# Replacement Notes on a Nanobody Against a Gamma-Crystallin M2-like Protein

The target was a gamma-crystallin M2-like protein from Clupeocephala, a large group of bony fishes; the sequence used may be one domain of it. Gamma-crystallins are structural proteins of the eye lens. Structures and outcomes here were all computed, and nothing was measured.

Target sequence: MGKIIFYEGRNFQGRHWECSSDCMDTFRHFNCCNSIRVSGGHWVAYEKPYYMGYQYILGPGEYPDYHCWMGFNNCIRSCQMFPPVLRQVIA

Starting nanobody: EVQLVESGGGLVQTGGSLRLSCTASGSLSSFYSMGWYRQVPGTQYELVAGIQPFNFLIYEDSVKGRFTISRDNAKNTLYLQMNSLKPEDTGMYYCAGYNRSTGSLSWGQGTQVTVSS

Modelled complex:
């Protein structure tokens, strides 16, 4: 089982929060997200709470700036583990 | 390490079309994600469109339905087909790619798109 770590600053600086399960709203954990580490699995990070807004796919690795996940901005307000349901996403 | 070179920009009238190309000096498969950004002088870069893993495509709301991002791995080229162009689409367009293995974000030098009324 993998984890995702959200950092407020670039290059894994500043306040951070580690998540190992789905989170409907990250509001109380951080204000913005400018870097991410994923220890395992794939995650979907969402711009808005309750899995809404722009969505970003993040596999294992380091993402030192929000441009590294093709983010429109530094807003991430929810996340969930990405199961192998790719044909459902397309449909 | 991998260099990105954009081409296909130019001057076009409102309602016109352009296709931008971004050719990599190495394999596009080395990039975890790729996208097109644009900048009007005096403003921040803004993402226009991106390709994420599993071929998930994302678009800025203002270009949705008008622009199409795609790539051809055999040609090591990322494309942006821009239709129904508007004056507010004017800007310098940059190709970018993130290589997760090296942790590096590569940027091209940009290609100018100018949409006249």
């Amino acid at each position: 089982m993998g984890k995702i770590i959200f950092y407020e600053g670039r290059n894994f600086q500043g306040r951070h929060w580690e998540c190992s399960s789905d989170c409907m709203d990250t509001f109380r954990h951080f204000n913005c997200c400018n870097s991410i580490r994923v220890s395992g699995g794939h995650w979907v990070a969402y711009e808005k709470p309750y899995y809404m807004g722009y969505q970003y796919i993040l596999g294992p690795g380091e993402y030192p700036d929000y441009h590294c996940w093709m983010g429109f901005n530094n807003c991430i307000r929810s996340c969930q583990m990405f199961p192998p349901v790719l044909r459902q996403v397309i449909a | 390490e991998v260099q990105l070179v954009e081409s296909g920009g130019g001057l076009v009238q409102t309602g016109g079309s352009l296709r931008l190309s971004c050719t990599a000096s190495g394999s596009l498969s080395s990039f975890y994600s790729m996208g097109w950004y644009r900048q009007v002088p005096g403003t921040q870069y803004e993402l226009v469109a991106g390709i994420q893993p599993f071929n998930f495509l994302i678009y800025e709301d203002s270009v949705k339905g008008r622009f199409t991002i795609s790539r051809d791995n055999a040609k090591n080229t990322l494309y942006l087909q821009m239709n129904s162009l508007k004056p507010e689409d004017t800007g310098m367009y940059y190709c970018a790619g993130y290589n997760r293995s090296t942790g590096s974000l590569s940027w091209g030098q940009g290609t100018q798109v100018t949409v006249s009324s």

Both chains were numbered sequentially as shown. The modelled site on the target combined strand residues (Gln55 to Ile57, Gly61 to Tyr63), a short helix (His67 to Trp69) and loops carrying Tyr54, Met70, Phe72 and Phe82. It offered greasy and aromatic side chains beside exposed backbone. In the starting model, the nanobody's second CDR lay over Tyr56, Ile57 and Phe82, while its first and third CDRs reached Gly59 to Pro64 and the helix.

## Round 1: Ser33 to Gly, Tyr98 to Glu

With these two replacements, one in CDR1 and one in CDR3, the modelled interface deteriorated sharply, so the parent sequence stayed. The Ser33 side chain had hydrogen-bonded to the backbone of target Cys68, and that of Tyr98 to the backbone of Glu62, with its ring against Tyr63, Pro64 and Cys68. The variant's placement was too uncertain to read new contacts. Glutamate probably suited this spot poorly, bringing negative charge close to the target's own Glu62.

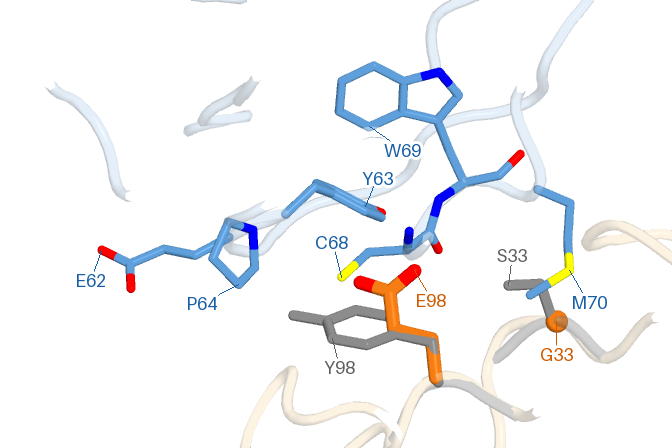
Binder Ser33 to Gly and Tyr98 to Glu laid onto the earlier design's pose, old side chains gray and new ones orange, with target Glu62, Tyr63, Pro64, Cys68, Trp69 and Met70 in blue. Only one of the repeated predictions is pictured each time, with dashes for its possible hydrogen bonds; the description keeps to bonds found in a majority of the models.

## Round 2: Phe56 to Met

This single CDR2 replacement underperformed the parent sequence in silico by a wide margin and was dropped. Phe56 had rested against target Ile57 and Phe82; with Met56 the model gave no dependable pose. Methionine is greasy too, so the loss probably reflected the missing aromatic ring.

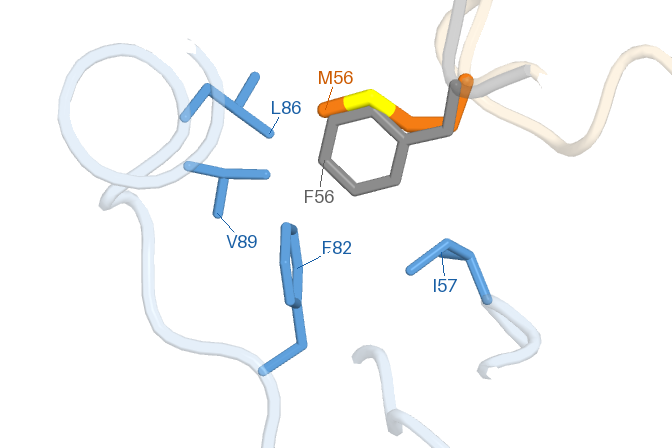
Binder Phe56 to Met laid onto the earlier design's pose, with target Ile57, Phe82, Leu86 and Val89.

## Round 3: Tyr32 to Lys, Tyr98 to Leu

The pair underperformed in silico, though less drastically than the replacements before it, and the parent sequence was kept. Tyr32, in CDR1, had hydrogen-bonded through its side chain to the backbone of target Gly59 and packed against Tyr63; Tyr98 had its contacts at Glu62, Tyr63, Pro64 and Cys68. Neither new residue was placed reliably. Leucine kept some grease at position 98 but had no hydroxyl for the hydrogen bond, a likely handicap, although the two replacements could not be separated.

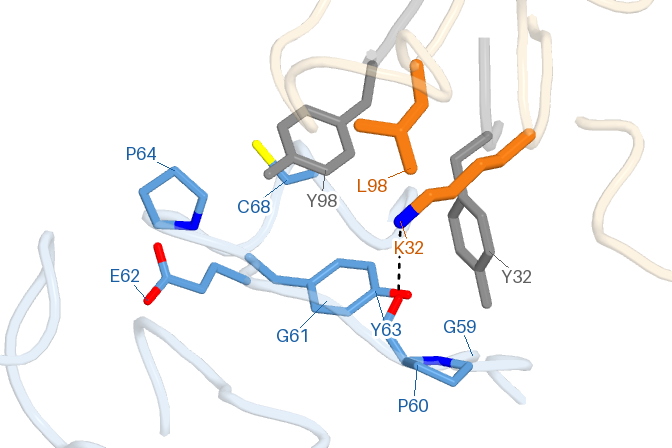
Binder Tyr98 to Leu and Tyr32 to Lys, with target Gly59, Pro60, Gly61, Glu62, Tyr63, Pro64 and Cys68.

## Round 4: Tyr32 to Asn, Met34 to Val

The modelled interface improved with these two CDR1 replacements, and both were carried into the parent sequence. Asn32 held no lasting contact where Tyr32 had touched Gly59 and Tyr63, and residue 34 only grazed target Met70 before and after. Elsewhere, the Tyr37 side chain gained a hydrogen bond to the backbone of His67 and Arg100 settled against Gly59, while Gln52 lost its packing on Tyr56. These mixed changes did not clearly explain the gain, nor show which replacement mattered.

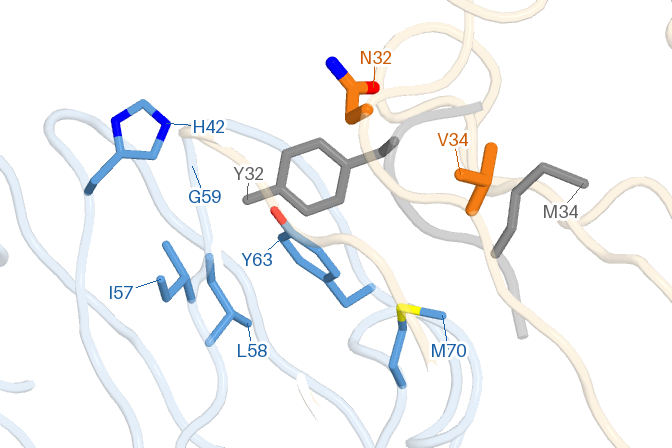
Binder Tyr32 to Asn and Met34 to Val, with target His42, Ile57, Leu58, Gly59, Tyr63 and Met70.

## Round 5: Gln52 to Val, Tyr59 to Leu

Together these CDR2 replacements made the modelled interface far worse, and the parent sequence was unchanged. The Gln52 side chain had hydrogen-bonded to the backbone of target Gln55 and Ile57, whereas Tyr59 had only brushed Tyr54 and Phe72. No trustworthy pose emerged. Valine cannot form side-chain hydrogen bonds, which plausibly hurt, but the share owed to Leu59 remained unknown.

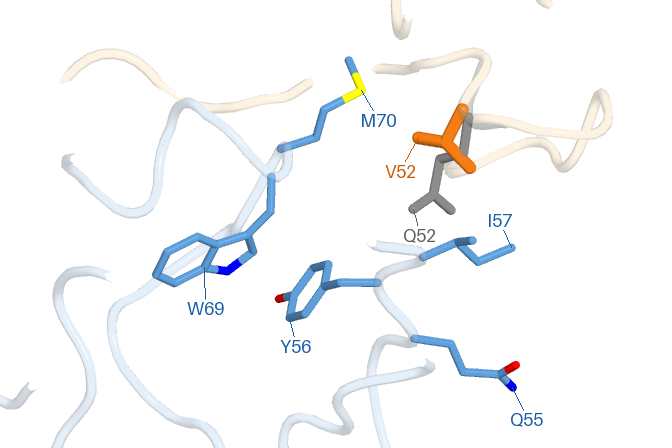
Binder Gln52 to Val laid onto the earlier design's pose, with target Gln55, Tyr56, Ile57, Trp69 and Met70.

## Round 6: Ile58 to Tyr

Tested alone, this CDR2 replacement badly underperformed the parent sequence in silico and was not kept. Ile58 had sat among target Tyr54, Tyr56 and Phe72, a greasy, aromatic neighborhood. Tyr58 had no confidently modelled position. Tyrosine is much larger than isoleucine, so crowding was a reasonable suspicion.

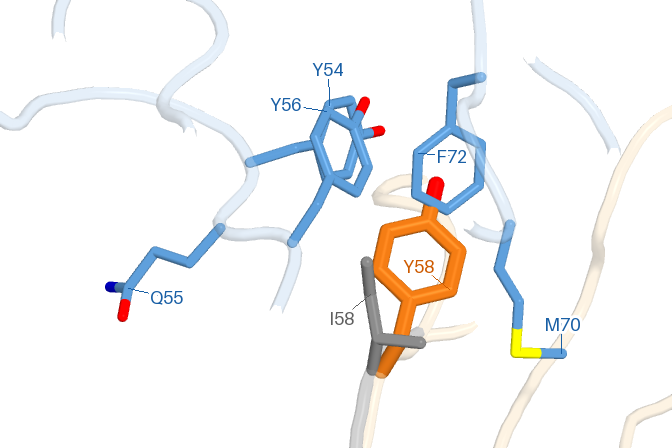
Binder Ile58 to Tyr laid onto the earlier design's pose, with target Tyr54, Gln55, Tyr56, Met70 and Phe72.

## Round 7: Gly35 to Arg

The modelled interface deteriorated severely with this lone CDR1 replacement, leaving the parent sequence as it was. Gly35 had scarcely met target Met70. Arg35 packed there and hydrogen-bonded through its side chain to the backbone of His67 and Cys68, yet the whole pose shifted. Tyr37 lost its hydrogen bond to His67, and Asp61 lost both its packing on Tyr54 and its backbone hydrogen bond to that residue. The large side chain probably displaced the nanobody, costing more than it added.

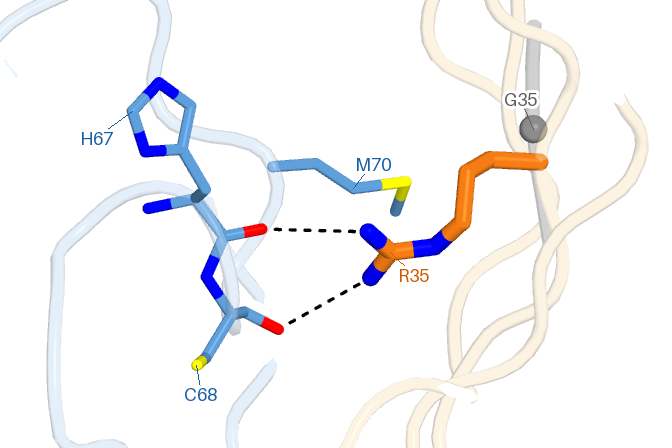
Binder Gly35 to Arg, with target His67, Cys68 and Met70.

## Round 8: Phe56 to Ala, Leu105 to Val

This CDR2 and CDR3 pair fell far behind the parent sequence in silico, and neither replacement was retained. Phe56 had packed on target Ile57, and Leu105 on His67 and Cys68; afterward neither position could be modelled with confidence. Both replacements removed greasy bulk, with alanine giving up far more, so lost packing was a plausible cause. The pair alone could not apportion the blame.

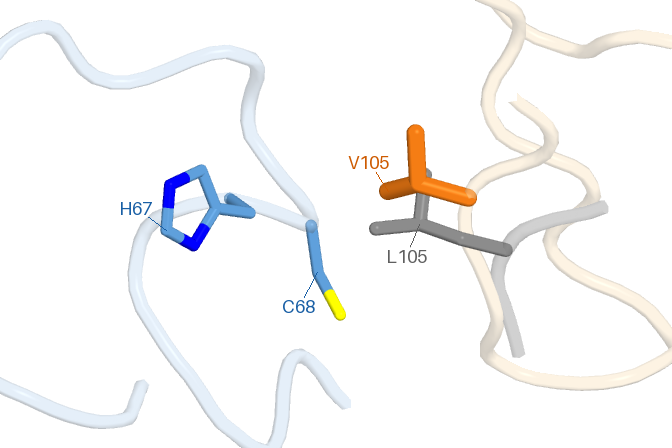
Binder Leu105 to Val, with target His67 and Cys68.

## Round 9: Ser33 to Asn

The modelled interface improved with this single CDR1 replacement, and Asn33 joined the parent sequence. Ser33 had packed against target Met70, and Asn33 did the same. The listed contacts therefore did not account for the gain; asparagine's longer polar side chain may have suited the mixed surroundings better.

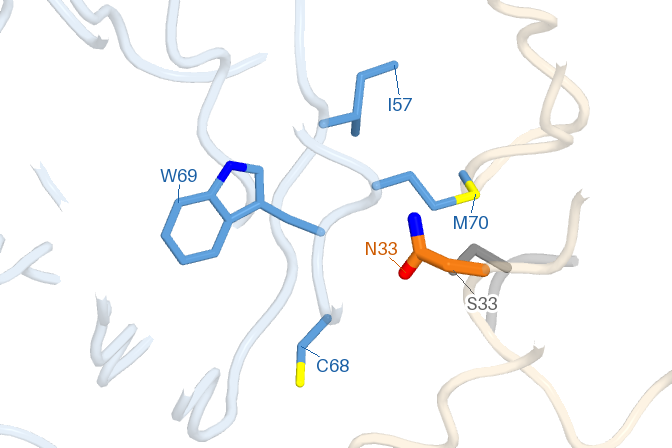
Binder Ser33 to Asn, with target Ile57, Cys68, Trp69 and Met70.

## Round 10: Gly50 to Pro, Tyr59 to His

With both CDR2 replacements in place, the variant underperformed in silico by a large margin, and the parent sequence stood. Gly50 had made only slight contact with target Met70, and Tyr59 with Tyr54 and Phe72. The variant had no settled pose. Proline restricts the backbone far more than glycine, so a disturbed loop was possible, but His59 could not be cleared of blame.

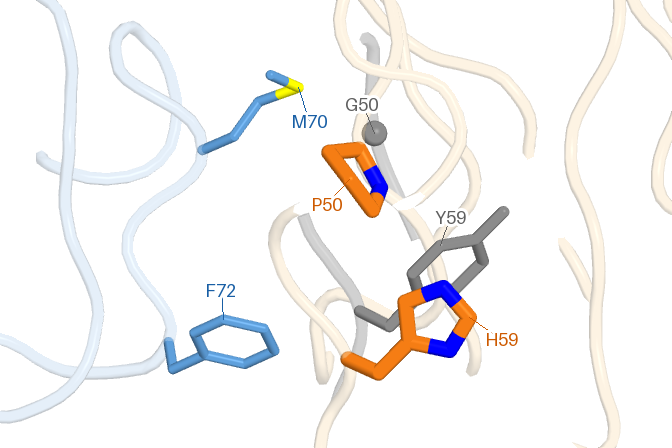
Binder Gly50 to Pro and Tyr59 to His laid onto the earlier design's pose, with target Met70 and Phe72.

## Round 11: Ile51 to Phe, Gln52 to Asn

These neighboring CDR2 replacements caused a steep deterioration of the modelled interface and were discarded. Ile51 had lightly touched target Met70, while the Gln52 side chain had hydrogen-bonded to the backbone of Gln55 and Ile57. Neither new side chain was placed with confidence. Asparagine has the same amide group as glutamine but is shorter, so it may not have reached; the bulkier Phe51 could also have contributed.

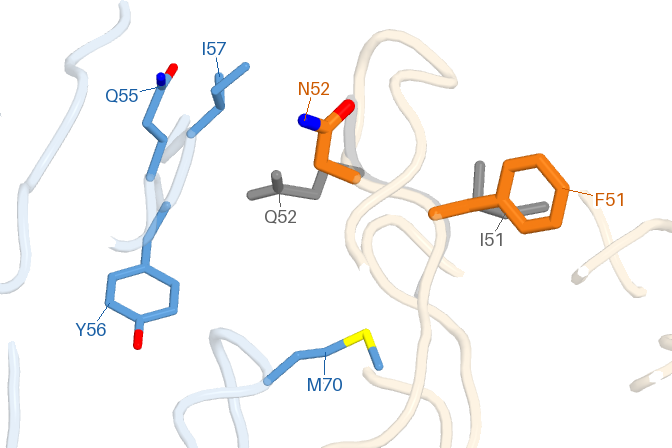
Binder Gln52 to Asn and Ile51 to Phe, with target Gln55, Tyr56, Ile57 and Met70.

## Round 12: Leu105 to Ser

This CDR3 replacement left the modelled interface essentially unchanged, and the parent sequence kept Leu105. The leucine had only skimmed target His67 and Cys68, and Ser105 still skimmed Cys68. With so little contact at stake, a smaller polar residue probably had little to lose.

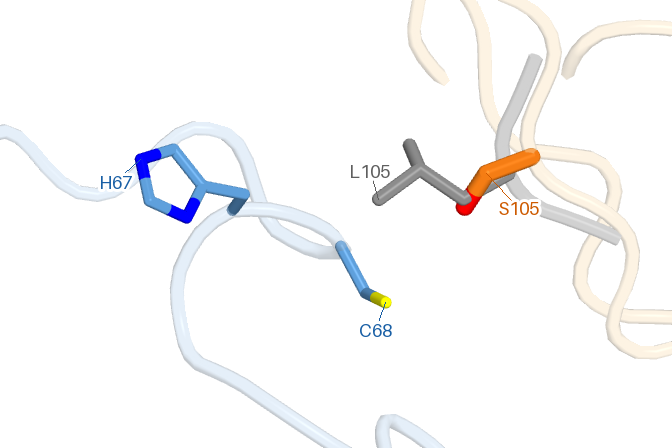
Binder Leu105 to Ser, with target His67 and Cys68.

## Round 13: Gly35 to His

Made alone in CDR1, this replacement greatly underperformed the parent sequence in silico, so Gly35 remained. The glycine had merely grazed target Met70, and His35 yielded no reliable pose. As with arginine here, added bulk was the likeliest problem.

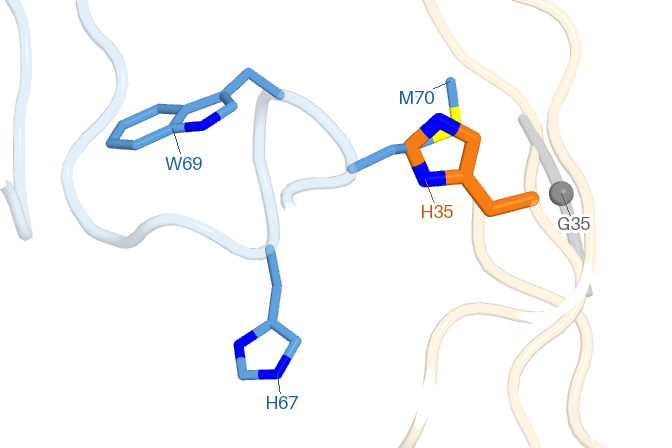
Binder Gly35 to His laid onto the earlier design's pose, with target His67, Trp69 and Met70.

## Round 14: Leu28 to Ile, Arg100 to Val

The modelled interface improved, and both replacements, one in CDR1 and one in CDR3, entered the parent sequence. Residue 28 had no lasting target contact before or after. Arg100 had packed on target Gly59 and Pro60 and hydrogen-bonded through its side chain to the backbone of Pro60; Val100 packed instead on Gly61 and Tyr63. A small greasy side chain plausibly suited Tyr63, though the paired test did not prove that position 100 brought the gain.

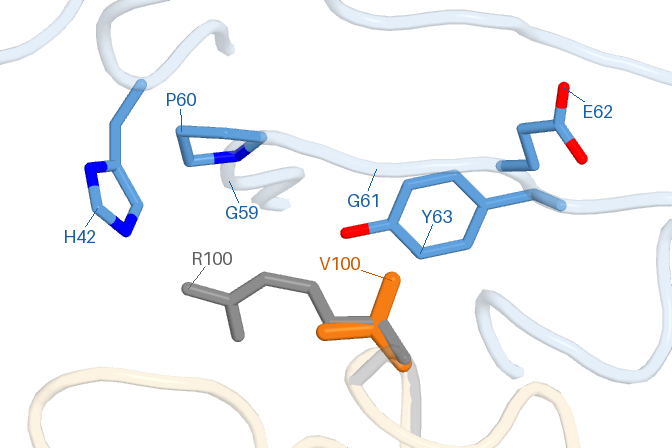
Binder Arg100 to Val, with target His42, Gly59, Pro60, Gly61, Glu62 and Tyr63.

## Round 15: Phe56 to His, Val100 to Leu

This pair underperformed the parent sequence in silico, a plain setback but not an extreme one, and was left out. His56 still packed on target Ile57, as Phe56 had, and Leu100 still met Gly61 and Tyr63. The contacts thus did not explain the decline. Histidine's greater polarity beside Ile57 was one possible reason.

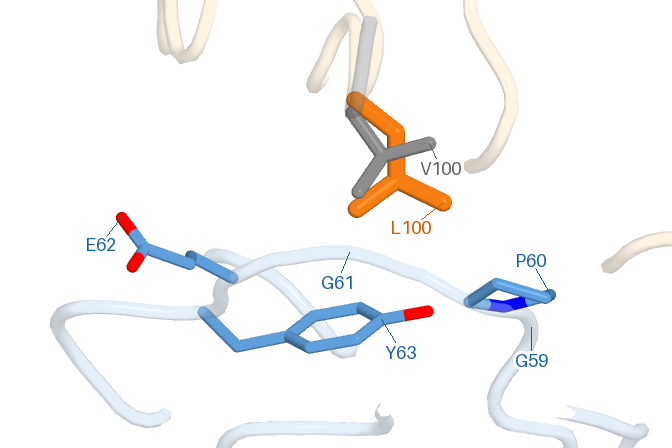
Binder Val100 to Leu, with target Gly59, Pro60, Gly61, Glu62 and Tyr63.

## Round 16: Asn33 to Arg, Ser104 to Thr

The pair performed about level with the parent sequence in silico, so neither replacement was adopted. Asn33 had packed on target Met70; Arg33 also packed on Trp69 and hydrogen-bonded through its side chain to the backbone of Ile57 and Trp69. Gln52 and Leu105 gained packing on Tyr56 and His67, while residue 104 stayed clear of the target. Why these additions brought no net gain was unclear; holding a long, flexible arginine in place may have offset them.

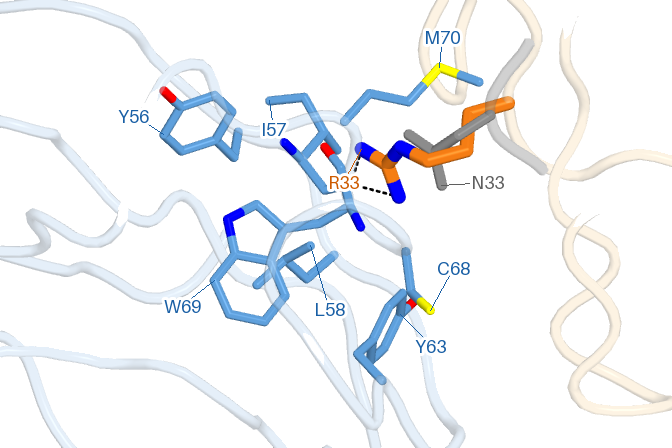
Binder Asn33 to Arg, with target Tyr56, Ile57, Leu58, Tyr63, Cys68, Trp69 and Met70.

## The Best Design

The best design was the parent sequence from Round 14, carrying Ile28, Asn32, Asn33, Val34 and Val100. It far outperformed the starting nanobody in silico, with a confidently predicted interface.

Best nanobody: EVQLVESGGGLVQTGGSLRLSCTASGSISSFNNVGWYRQVPGTQYELVAGIQPFNFLIYEDSVKGRFTISRDNAKNTLYLQMNSLKPEDTGMYYCAGYNVSTGSLSWGQGTQVTVSS

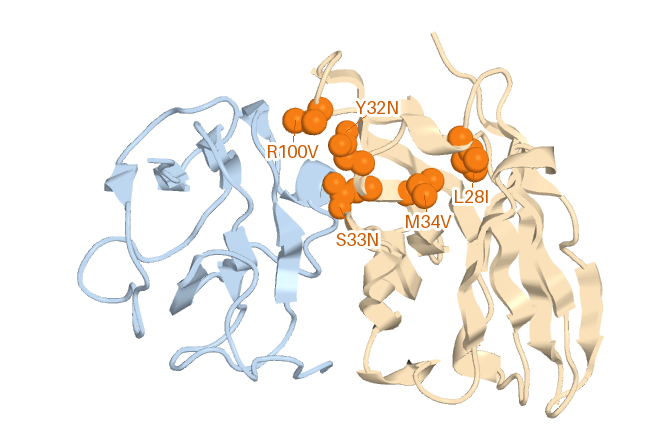
The whole final complex, with the target pale blue, the binder pale orange and the side chains that differ from the start shown as orange spheres.

## What This Target Wanted From a Binder

The predictions favored a greasy CDR2 over the target's Tyr54, Tyr56 and Ile57. Phe56 had the firmest support: methionine alone was far worse, and alanine and histidine also lost in pairs. Ile58 was preferred to the larger tyrosine. Between them, Gln52 appeared to need both its amide and its length to reach the backbone of Gln55 and Ile57, although both tests there included a second replacement.

In CDR3, the predictions favored a ring with a hydroxyl at position 98, facing Glu62 and Tyr63, again from paired tests only. Val100 beside Tyr63 looked promising but was never isolated. Position 105 tolerated serine.

In CDR1, asparagine outperformed serine at position 33 near Met70, while arginine, tested with a second replacement, added contacts without benefit. Gly35 was best left bare, since both larger side chains tried there did far worse. Proline at position 50 was also best avoided, with the doubt that it was tried only alongside His59.